# Mutating an antibody Fv against a Methanomassiliicoccales thiamine-binding protein domain-containing protein

Target (residues cited without a prefix): MNVIAEFTIIPVGVGESISPYVAECLKIVRTSGLRHELTATCTIVEGELDEVMRTILECHRKVRSMSPRVVTSIRIDDREGESDAIERKVSSVEEKAR

Starting Fv (heavy chain H: and light chain L:, each numbered sequentially): VH: EVQLQESGPGLVKPSETLSLTCTVSGDFKSQSFRNWIRQPPGRALEWMGYINYNGETEYSLSLRSRITISRDTSKNQYSLRLSSVTAADTAMYYCALMQSRRTPKEYWGQGTTVTVSS VL: DIVLTQSPSSLSASVGDRVTITCRASESLTSDFYNYLHWFQQKPGKAPKLLIYLADKLHSGVPSRFSGSGSGTDFTLTISSLQPEDFATYYCQQTYDPPFTFGQGTKLEIK

A model of the two together, with the target as the first chain:
């Protein structure tokens, strides 16, 4: 089952900089093997549902080990028969925009 | 069932570039790390590098200055180039697929021997 | 690079013996309750076959006489009752952090 997920992981009670927490999550995402994209507002991952969720949970647990409170938001887009959806969505927009 | 097949020249002259292609067939969804591993005759396995689904690469330190791994997603292929080869690069070369770092390489090609000799 | 050192480099054993092979990592392979250490079997002229993943999980189709244990930096592969088909070379590999290095191998020979 192939999905696209958007997620954010926000440490609470850690002061002004969240960059160390973002860096740890990027290490996890990069070594997950999942197709991914970091945007200004979230991290996007694509892959098998169970592996996507394990990766997000690994990120969540890592940040929680570094801060007293974490708020994690997840949005899953799960469509029958969909694969390589991140690449297809980007290619479709580029074709229409010319 | 997923199948991998290595292809390329079996003989390469010293100082030239070794070039191999791995063709992947079958249903290999969630195979995110496309690896190259080599094994010199009678020696240990050596992980060379990978290209992931995102097109990002990682290489072993010893090979980093000479290695390139690339992919052709339209043909379900990925490739290895190793420049400036010497006799020390004579080995069996394997391609292998890995779903994630939690599910290691369960799909391997049969391997192809590359001999570096004048 | 994470260095994996296997011990012994080779050993001889008889059918029915209990065999233990170790793999030691230059740094911890444990994160989030997973041990990113795997064991492969390789017979001459053949590609390696996965035996054990995540230190102690038996890969599908692998006989139950194979088992793995360990955490952190120290890992063990055990064959509880050696069979004729188990004479091979065994490798550990880590997938904790790239480069995904292999150990130097352990050759298991018939006595």
């Amino acid at each position: 089952m192939n999905v696209i997920a958007e997620f954010t992981i926000i440490p609470v009670g850690v002061g002004e900089s969240i960059s160390p927490y973002v860096a740890e999550c990027l290490k996890i995402v990069r070594t997950s093997g999942l197709r991914h994209e970091l945007t200004a507002t979230c991290t996007i991952v694509e892959g098998e549902l169970d592996e996507v969720m394990r990766t997000i949970l690994e990120c969540h647990r890592k940040v929680r080990s570094m801060s007293p409170r974490v708020v994690t938001s997840i949005r899953i887009d799960d469509r029958e028969g969909e694969s390589d959806a991140i690449e297809r969505k980007v290619s479709s927009v580029e074709e229409k925009a010319r | 069932e997923v199948q991998l097949q290595e292809s390329g020249p079996g003989l390469v002259k010293p100082s030239e570039t070794l070039s191999l292609t791995c063709t992947v067939s079958g249903d290999f969804k969630s195979q995110s790390f496309r690896n190259w591993i080599r094994q010199p005759p009678g020696r240990a396995l050596e992980w060379m590098g990978y290209i992931n689904y995102n097109g990002e690469t990682e290489y072993s330190l010893s090979l980093r200055s000479r290695i390139t791994i690339s992919r052709d997603t339209s043909k379900n292929q990925y490739s290895l180039r190793l420049s400036s080869v010497t006799a020390a690069d004579t080995a069996m070369y394997y391609c292998a697929l890995m779903q994630s770092r939690r599910t290691p390489k369960e799909y391997w090609g049969q391997g192809t021997t590359v001999t570096v000799s004048s | 690079d994470i260095v994996l050192t296997q011990s012994p480099s080779s050993l001889s054993a008889s059918v029915g013996d209990r065999v233990t092979i170790t793999c030691r990592a230059s740094e911890s392979l444990t994160s989030d309750f997973y041990n990113y250490l795997h064991w492969f079997q390789q017979k001459p002229g053949k590609a390696p076959k996965l035996l054990i993943y995540l230190a102690d999980k038996l890969h599908s189709g692998v006989p139950s006489r194979f088992s793995g244990s360990g955490s952190g930096t120290d890992f063990t592969l055990t064959i509880s009752s050696l069979q004729p088909e188990d004479f091979a070379t065994y490798y550990c590999q880590q997938t904790y952090d790239p480069p995904f290095t292999f150990g130097q191998g352990t050759k298991l020979e018939i006595k």

All structures and outcomes here are computational predictions, best read as plausible estimates rather than measured results.

## Round 1

The calculation was indifferent to H: glutamine 99 to serine with H: arginine 102 to glutamine. Neither the starting design nor this CDR-H3 variant could be placed reliably on the target, and the starting design remained the current lead.

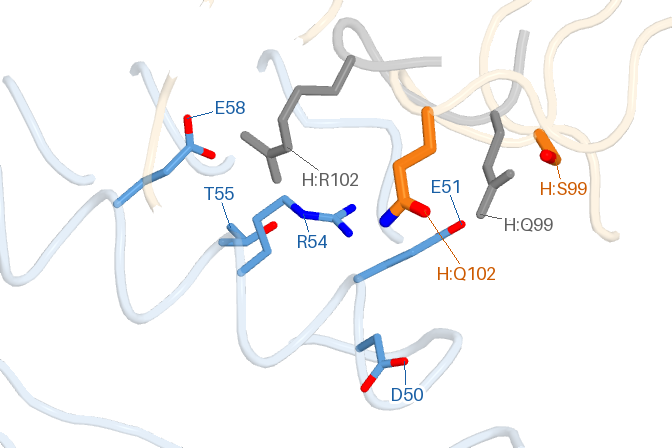
H:Gln99 to Ser and H:Arg102 to Gln near Glu51, Arg54 and Glu58, with old side chains gray, new ones orange and target residues blue. These views use one predicted model apiece and draw its polar contacts as dashes; the text follows the consensus of the predictions, so the two can differ.

## Round 2

H: glutamate 56 to glutamine with H: glutamine 99 to glutamate was disfavored. The pair moved a negative charge from CDR-H2 to CDR-H3, but the binding geometry stayed uncertain, so contacts offered no explanation.

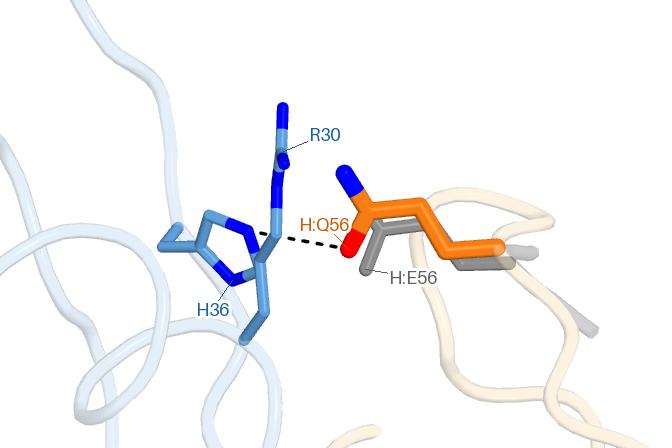
H:Glu56 to Gln, shown with Arg30 and His36.

## Round 3

H: tyrosine 53 to glutamine with H: serine 100 to leucine was about neutral. H:Gln53, in CDR-H2, hydrogen-bonded to the Gly33 backbone and lay against Arg35, while H:Leu100 found no lasting partner. The current lead was unchanged.

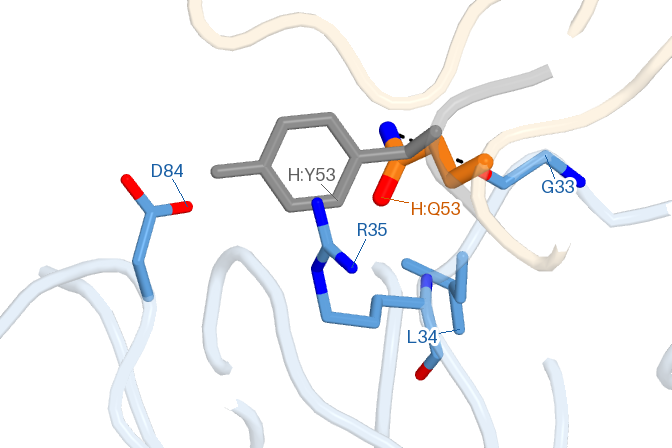
H:Tyr53 to Gln, shown with Gly33, Leu34 and Arg35.

## Round 4

H: serine 32 to threonine with L: aspartate 32 to isoleucine was strongly favored by the calculation and became the current lead. The Fv now had a defined pose, with L:Ile32 of CDR-L1 resting on Arg61 and H:Thr32 of CDR-H1 making no consistent contact. Isoleucine can cover the aliphatic stem of an arginine, and removing the aspartate may have eased repulsion from Glu58, although neither mutation was tested alone.

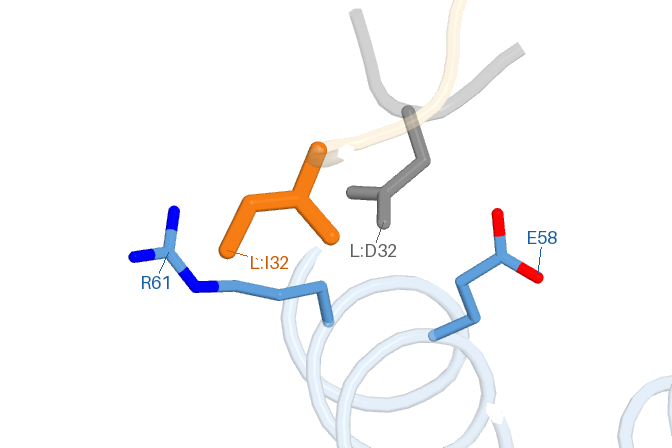
L:Asp32 to Ile, shown with Glu58 and Arg61.

## Round 5

The calculation disfavored H: serine 100 to isoleucine with L: serine 31 to arginine. L:Ser31 had hydrogen-bonded to Glu58, whereas the arginine only lay against Glu58 and Ile28, with no salt bridge. H:Ile100 gave up the serine's faint contact with Thr31–Gly33.

Elsewhere, H:Arg101 lost its packing and backbone hydrogen bond with Thr31, and H:Asn54 lost its bond to His36. New salt bridges from H:Arg101 to Glu51 and H:Arg102 to Glu48 apparently did not compensate.

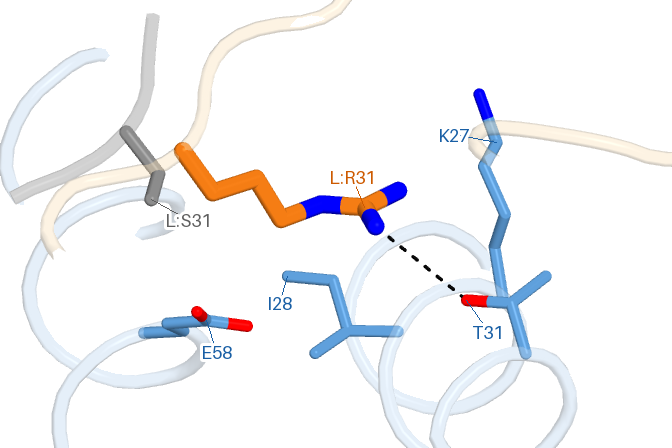
L:Ser31 to Arg, shown with Ile28, Thr31 and Glu58.

## Round 6

L: isoleucine 32 to serine with L: tyrosine 34 to methionine was disfavored. The serine hydrogen-bonded to Arg61 and touched Glu58, while position 34 stayed marginal. Between them, L:Phe33 lost its packing on Arg54, Leu57 and Glu58. That nonpolar contact probably mattered more than the new hydrogen bond or an added salt bridge from H:Arg102 to Glu58.

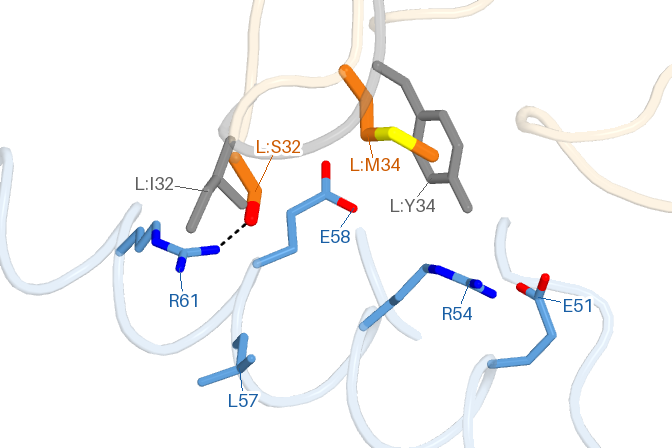
L:Ile32 to Ser and L:Tyr34 to Met, shown with Arg54, Leu57, Glu58 and Arg61.

## Round 7

H: asparagine 54 to glutamine with H: arginine 102 to phenylalanine was also disfavored. The glutamine kept the hydrogen bond to His36 and added packing and a bond to its backbone. H:Phe102, however, only grazed Ser32, where the arginine had bonded to the backbone while forming a salt bridge with Glu51. Losing these polar links was the likelier cause.

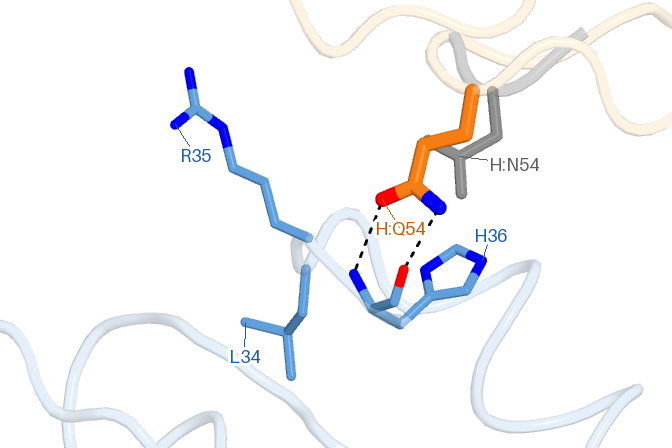
H:Asn54 to Gln, shown with Leu34, Arg35 and His36.

## Round 8

On its own, L: tyrosine 34 to arginine was strongly disfavored. The tyrosine had only brushed Glu51, Arg54 and Glu58, yet replacing it left no reliable pose. A positive charge beside Arg54 may have been repelled, or the ring may have supported the shape of CDR-L1.

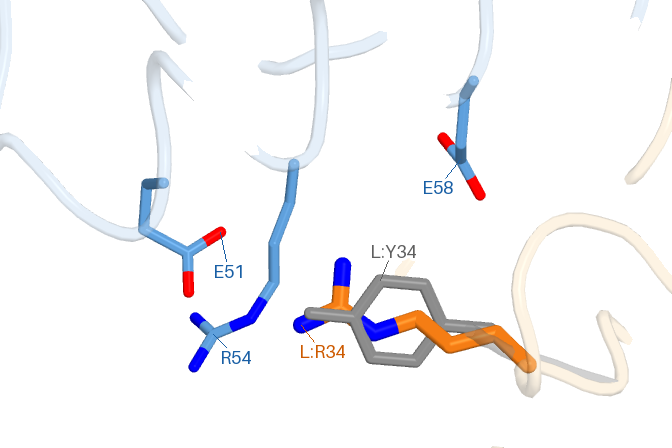
L:Tyr34 to Arg, overlaid on the earlier pose with Glu51, Arg54 and Glu58.

## Round 9

The calculation strongly disfavored H: serine 100 to glycine with L: isoleucine 32 to leucine. Both new residues kept the old contacts, and L:Tyr34 gained packing on Arg54, so contacts did not account for the result. Glycine's flexibility or the loss of isoleucine's β-branch may have unsettled a loop.

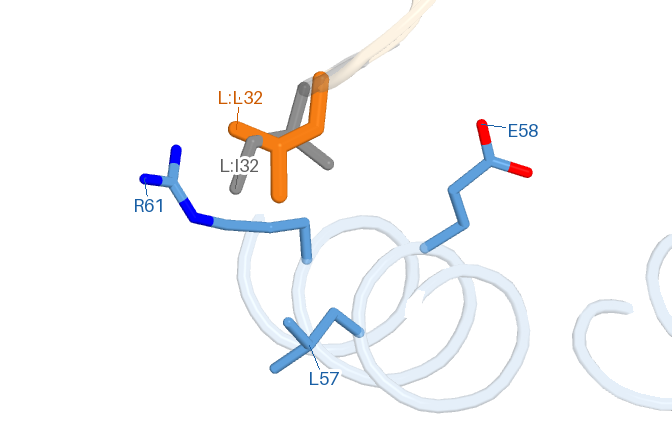
L:Ile32 to Leu, shown with Leu57, Glu58 and Arg61.

## Round 10

L: phenylalanine 33 to glutamine with L: aspartate 97 to tryptophan was strongly disfavored. The phenylalanine had covered Arg54, Leu57 and Glu58 on one helix face, and the CDR-L3 aspartate had formed a salt bridge with Lys27. With both ring and charge gone, the pose became uncertain, and either loss could have been responsible.

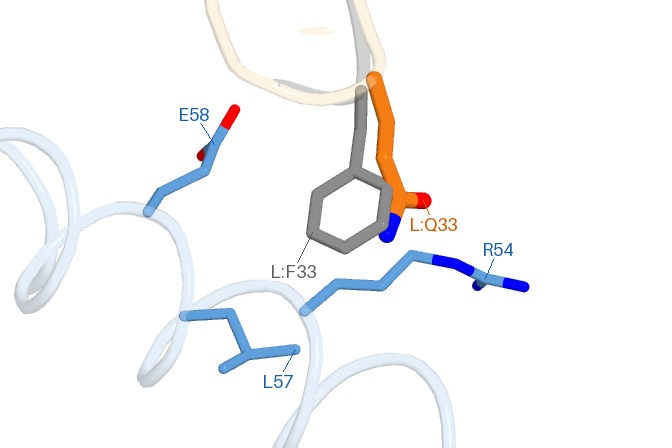
L:Phe33 to Gln, overlaid on the earlier pose with Arg54, Leu57 and Glu58.

## Round 11

H: tyrosine 53 to phenylalanine with L: phenylalanine 33 to leucine was heavily disfavored. H:Tyr53 had packed on Gly33 and Leu34 and hydrogen-bonded to their backbone. The variant lacked both its hydroxyl and the L:Phe33 ring and had no dependable pose, so the two effects could not be separated here.

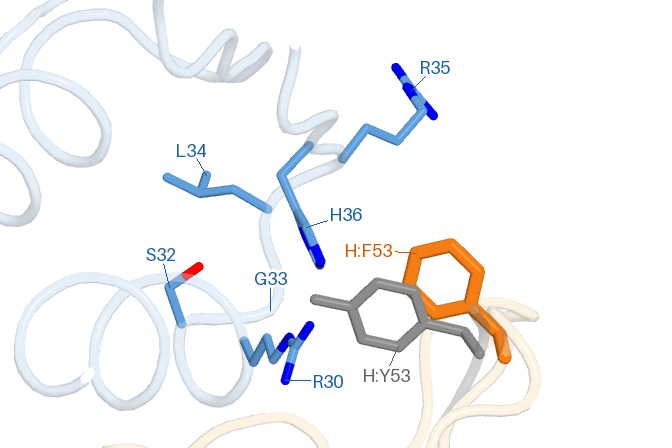
H:Tyr53 to Phe, overlaid on the earlier pose with Gly33, Leu34 and Arg35.

## Round 12

The calculation disfavored H: asparagine 54 to tyrosine with L: isoleucine 32 to threonine. The tyrosine lay against Arg35 and His36 and bonded to the His36 backbone instead of its side chain. The smaller, more polar threonine only skimmed Leu57 and Arg61, and weaker packing there may have outweighed any heavy-chain gain.

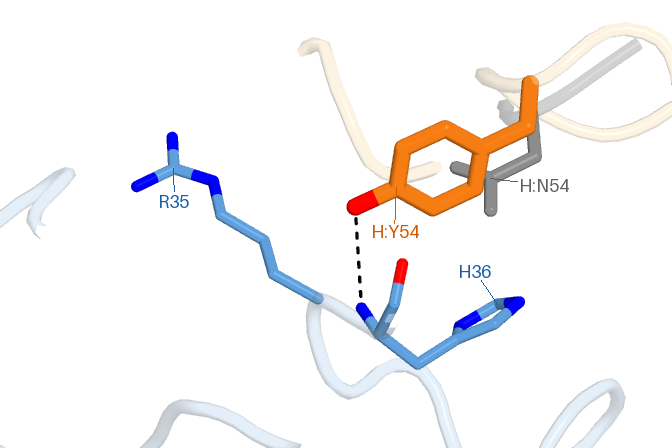
H:Asn54 to Tyr, shown with Arg35 and His36.

## Round 13

H: tyrosine 50 to phenylalanine with L: tyrosine 36 to threonine was strongly disfavored. Position 50 stayed in slight contact with Thr31, but L:Thr36 seemed too short to replace the tyrosine's hydrogen bond to Glu58. L:Ser31 also lost its packing on Glu58, and L:Asp97 its salt bridge with Lys27, suggesting a looser light-chain fit.

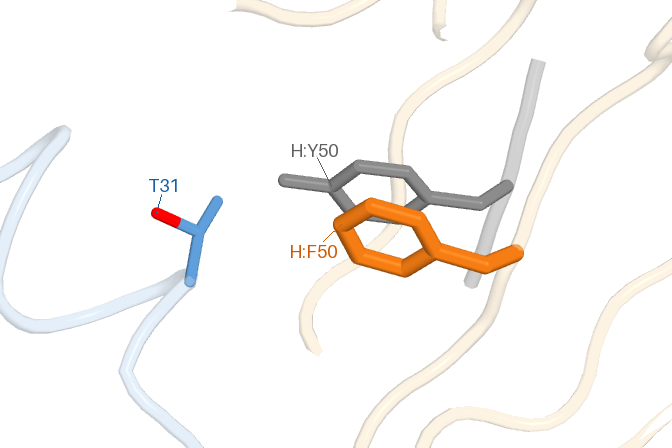
H:Tyr50 to Phe, shown with Thr31.

## Round 14

The single mutation L: serine 31 to tyrosine was strongly disfavored. The serine had sat against Glu58 and hydrogen-bonded to it, whereas the variant could not be positioned reliably. Together with the arginine in round 5, this suggested little room for a large side chain.

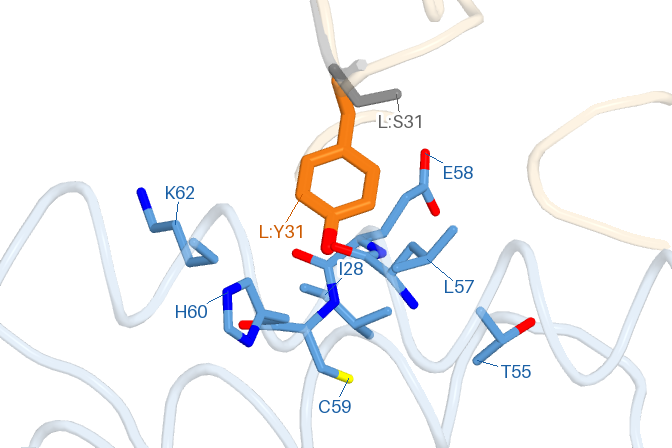
L:Ser31 to Tyr, overlaid on the earlier pose with Ile28, Glu58 and Lys62.

## Round 15

H: tyrosine 53 to phenylalanine with H: threonine 103 to histidine was favored and replaced the round 4 design as the current lead. H:Phe53 still packed on Gly33 and Leu34, without the backbone hydrogen bonds, and neither residue at position 103 engaged the target steadily. H:Asn54 gained packing on His36, as did L:Tyr34 on Arg54.

Neither mutation could be credited alone. The hydroxyl was dispensable here, however, which pointed to L:Leu33 as the likelier problem in round 11.

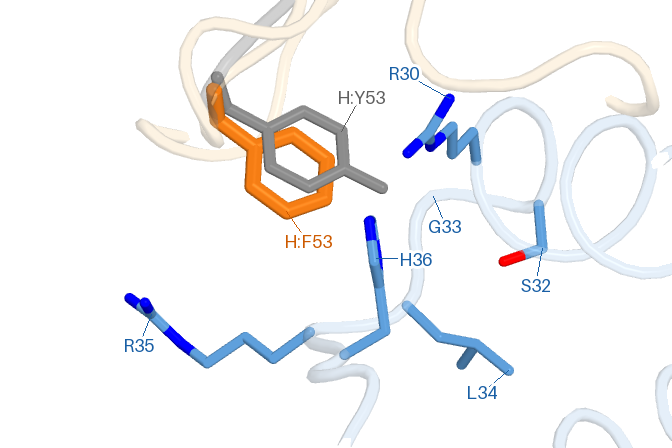
H:Tyr53 to Phe, shown with Gly33, Leu34, Arg35 and His36.

## Round 16

H: asparagine 54 to glutamine, this time alone, was favored by the calculation and became the current lead. The glutamine kept the packing on His36 and the hydrogen bond to its backbone but lost the bond to its side chain. Contacts therefore did not explain the gain, though the extra methylene may have allowed a more relaxed fit. The result supported attributing the round 7 setback to the loss of H:Arg102.

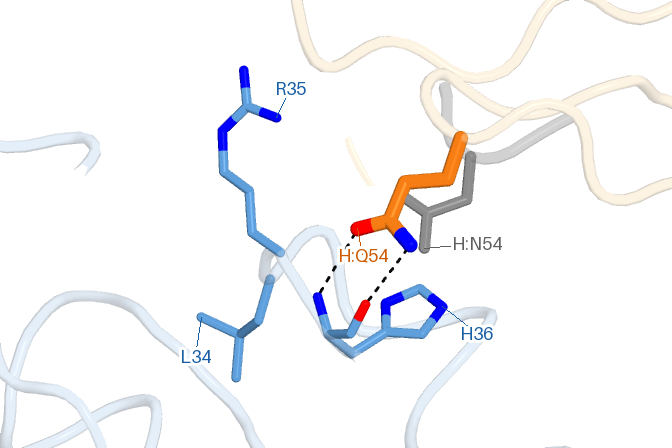
H:Asn54 to Gln, shown with Leu34, Arg35 and His36.

## Final design and the target's preferences

The round 16 design was the best overall and was strongly favored over the start, with a confidently predicted interface. It carried H:Thr32, H:Phe53, H:Gln54, H:His103 and L:Ile32.

Final sequence: VH: EVQLQESGPGLVKPSETLSLTCTVSGDFKSQTFRNWIRQPPGRALEWMGYINFQGETEYSLSLRSRITISRDTSKNQYSLRLSSVTAADTAMYYCALMQSRRHPKEYWGQGTTVTVSS VL: DIVLTQSPSSLSASVGDRVTITCRASESLTSIFYNYLHWFQQKPGKAPKLLIYLADKLHSGVPSRFSGSGSGTDFTLTISSLQPEDFATYYCQQTYDPPFTFGQGTKLEIK

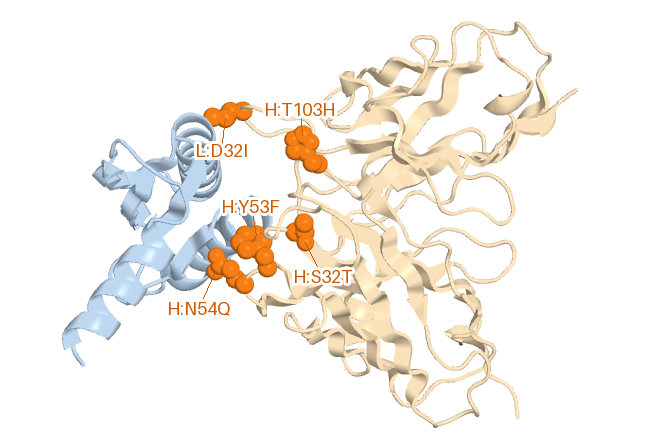
The final complex, with the target pale blue, the binder pale orange and side chains that differ from the start as orange spheres.

On the helix bearing Arg54, Leu57, Glu58 and Arg61, the predictions favored nonpolar cover from an aromatic L:Phe33, a β-branched L:Ile32 and the ring of L:Tyr34. Glu58 was the polar hub, taking hydrogen bonds from a small L:Ser31 and a long L:Tyr36, plus a salt bridge from H:Arg101. Complementary charges also paired H:Arg102 with Glu51, L:Asp97 with Lys27 and H:Glu56 with Arg30.

Thr31 was surrounded by H:Phe33, H:Tyr50, H:Arg101, L:Pro98 and L:Phe100, mostly untested positions. Along the following loop and strand, the predictions favored a ring at H:53 over Gly33–Arg35 and a glutamine at H:54 reaching the His36 backbone.

The calculation disfavored bulk at L:31 and arginine at L:34. It also disfavored variants that replaced L:Ile32, L:Phe33, L:Tyr36, L:Asp97 or H:Arg102 in the defined pose, although each of these carried a second mutation. Overall, the predictions favored preserving CDR-L1 packing and the hydrogen bonds to Glu58 over trading them for new polar contacts.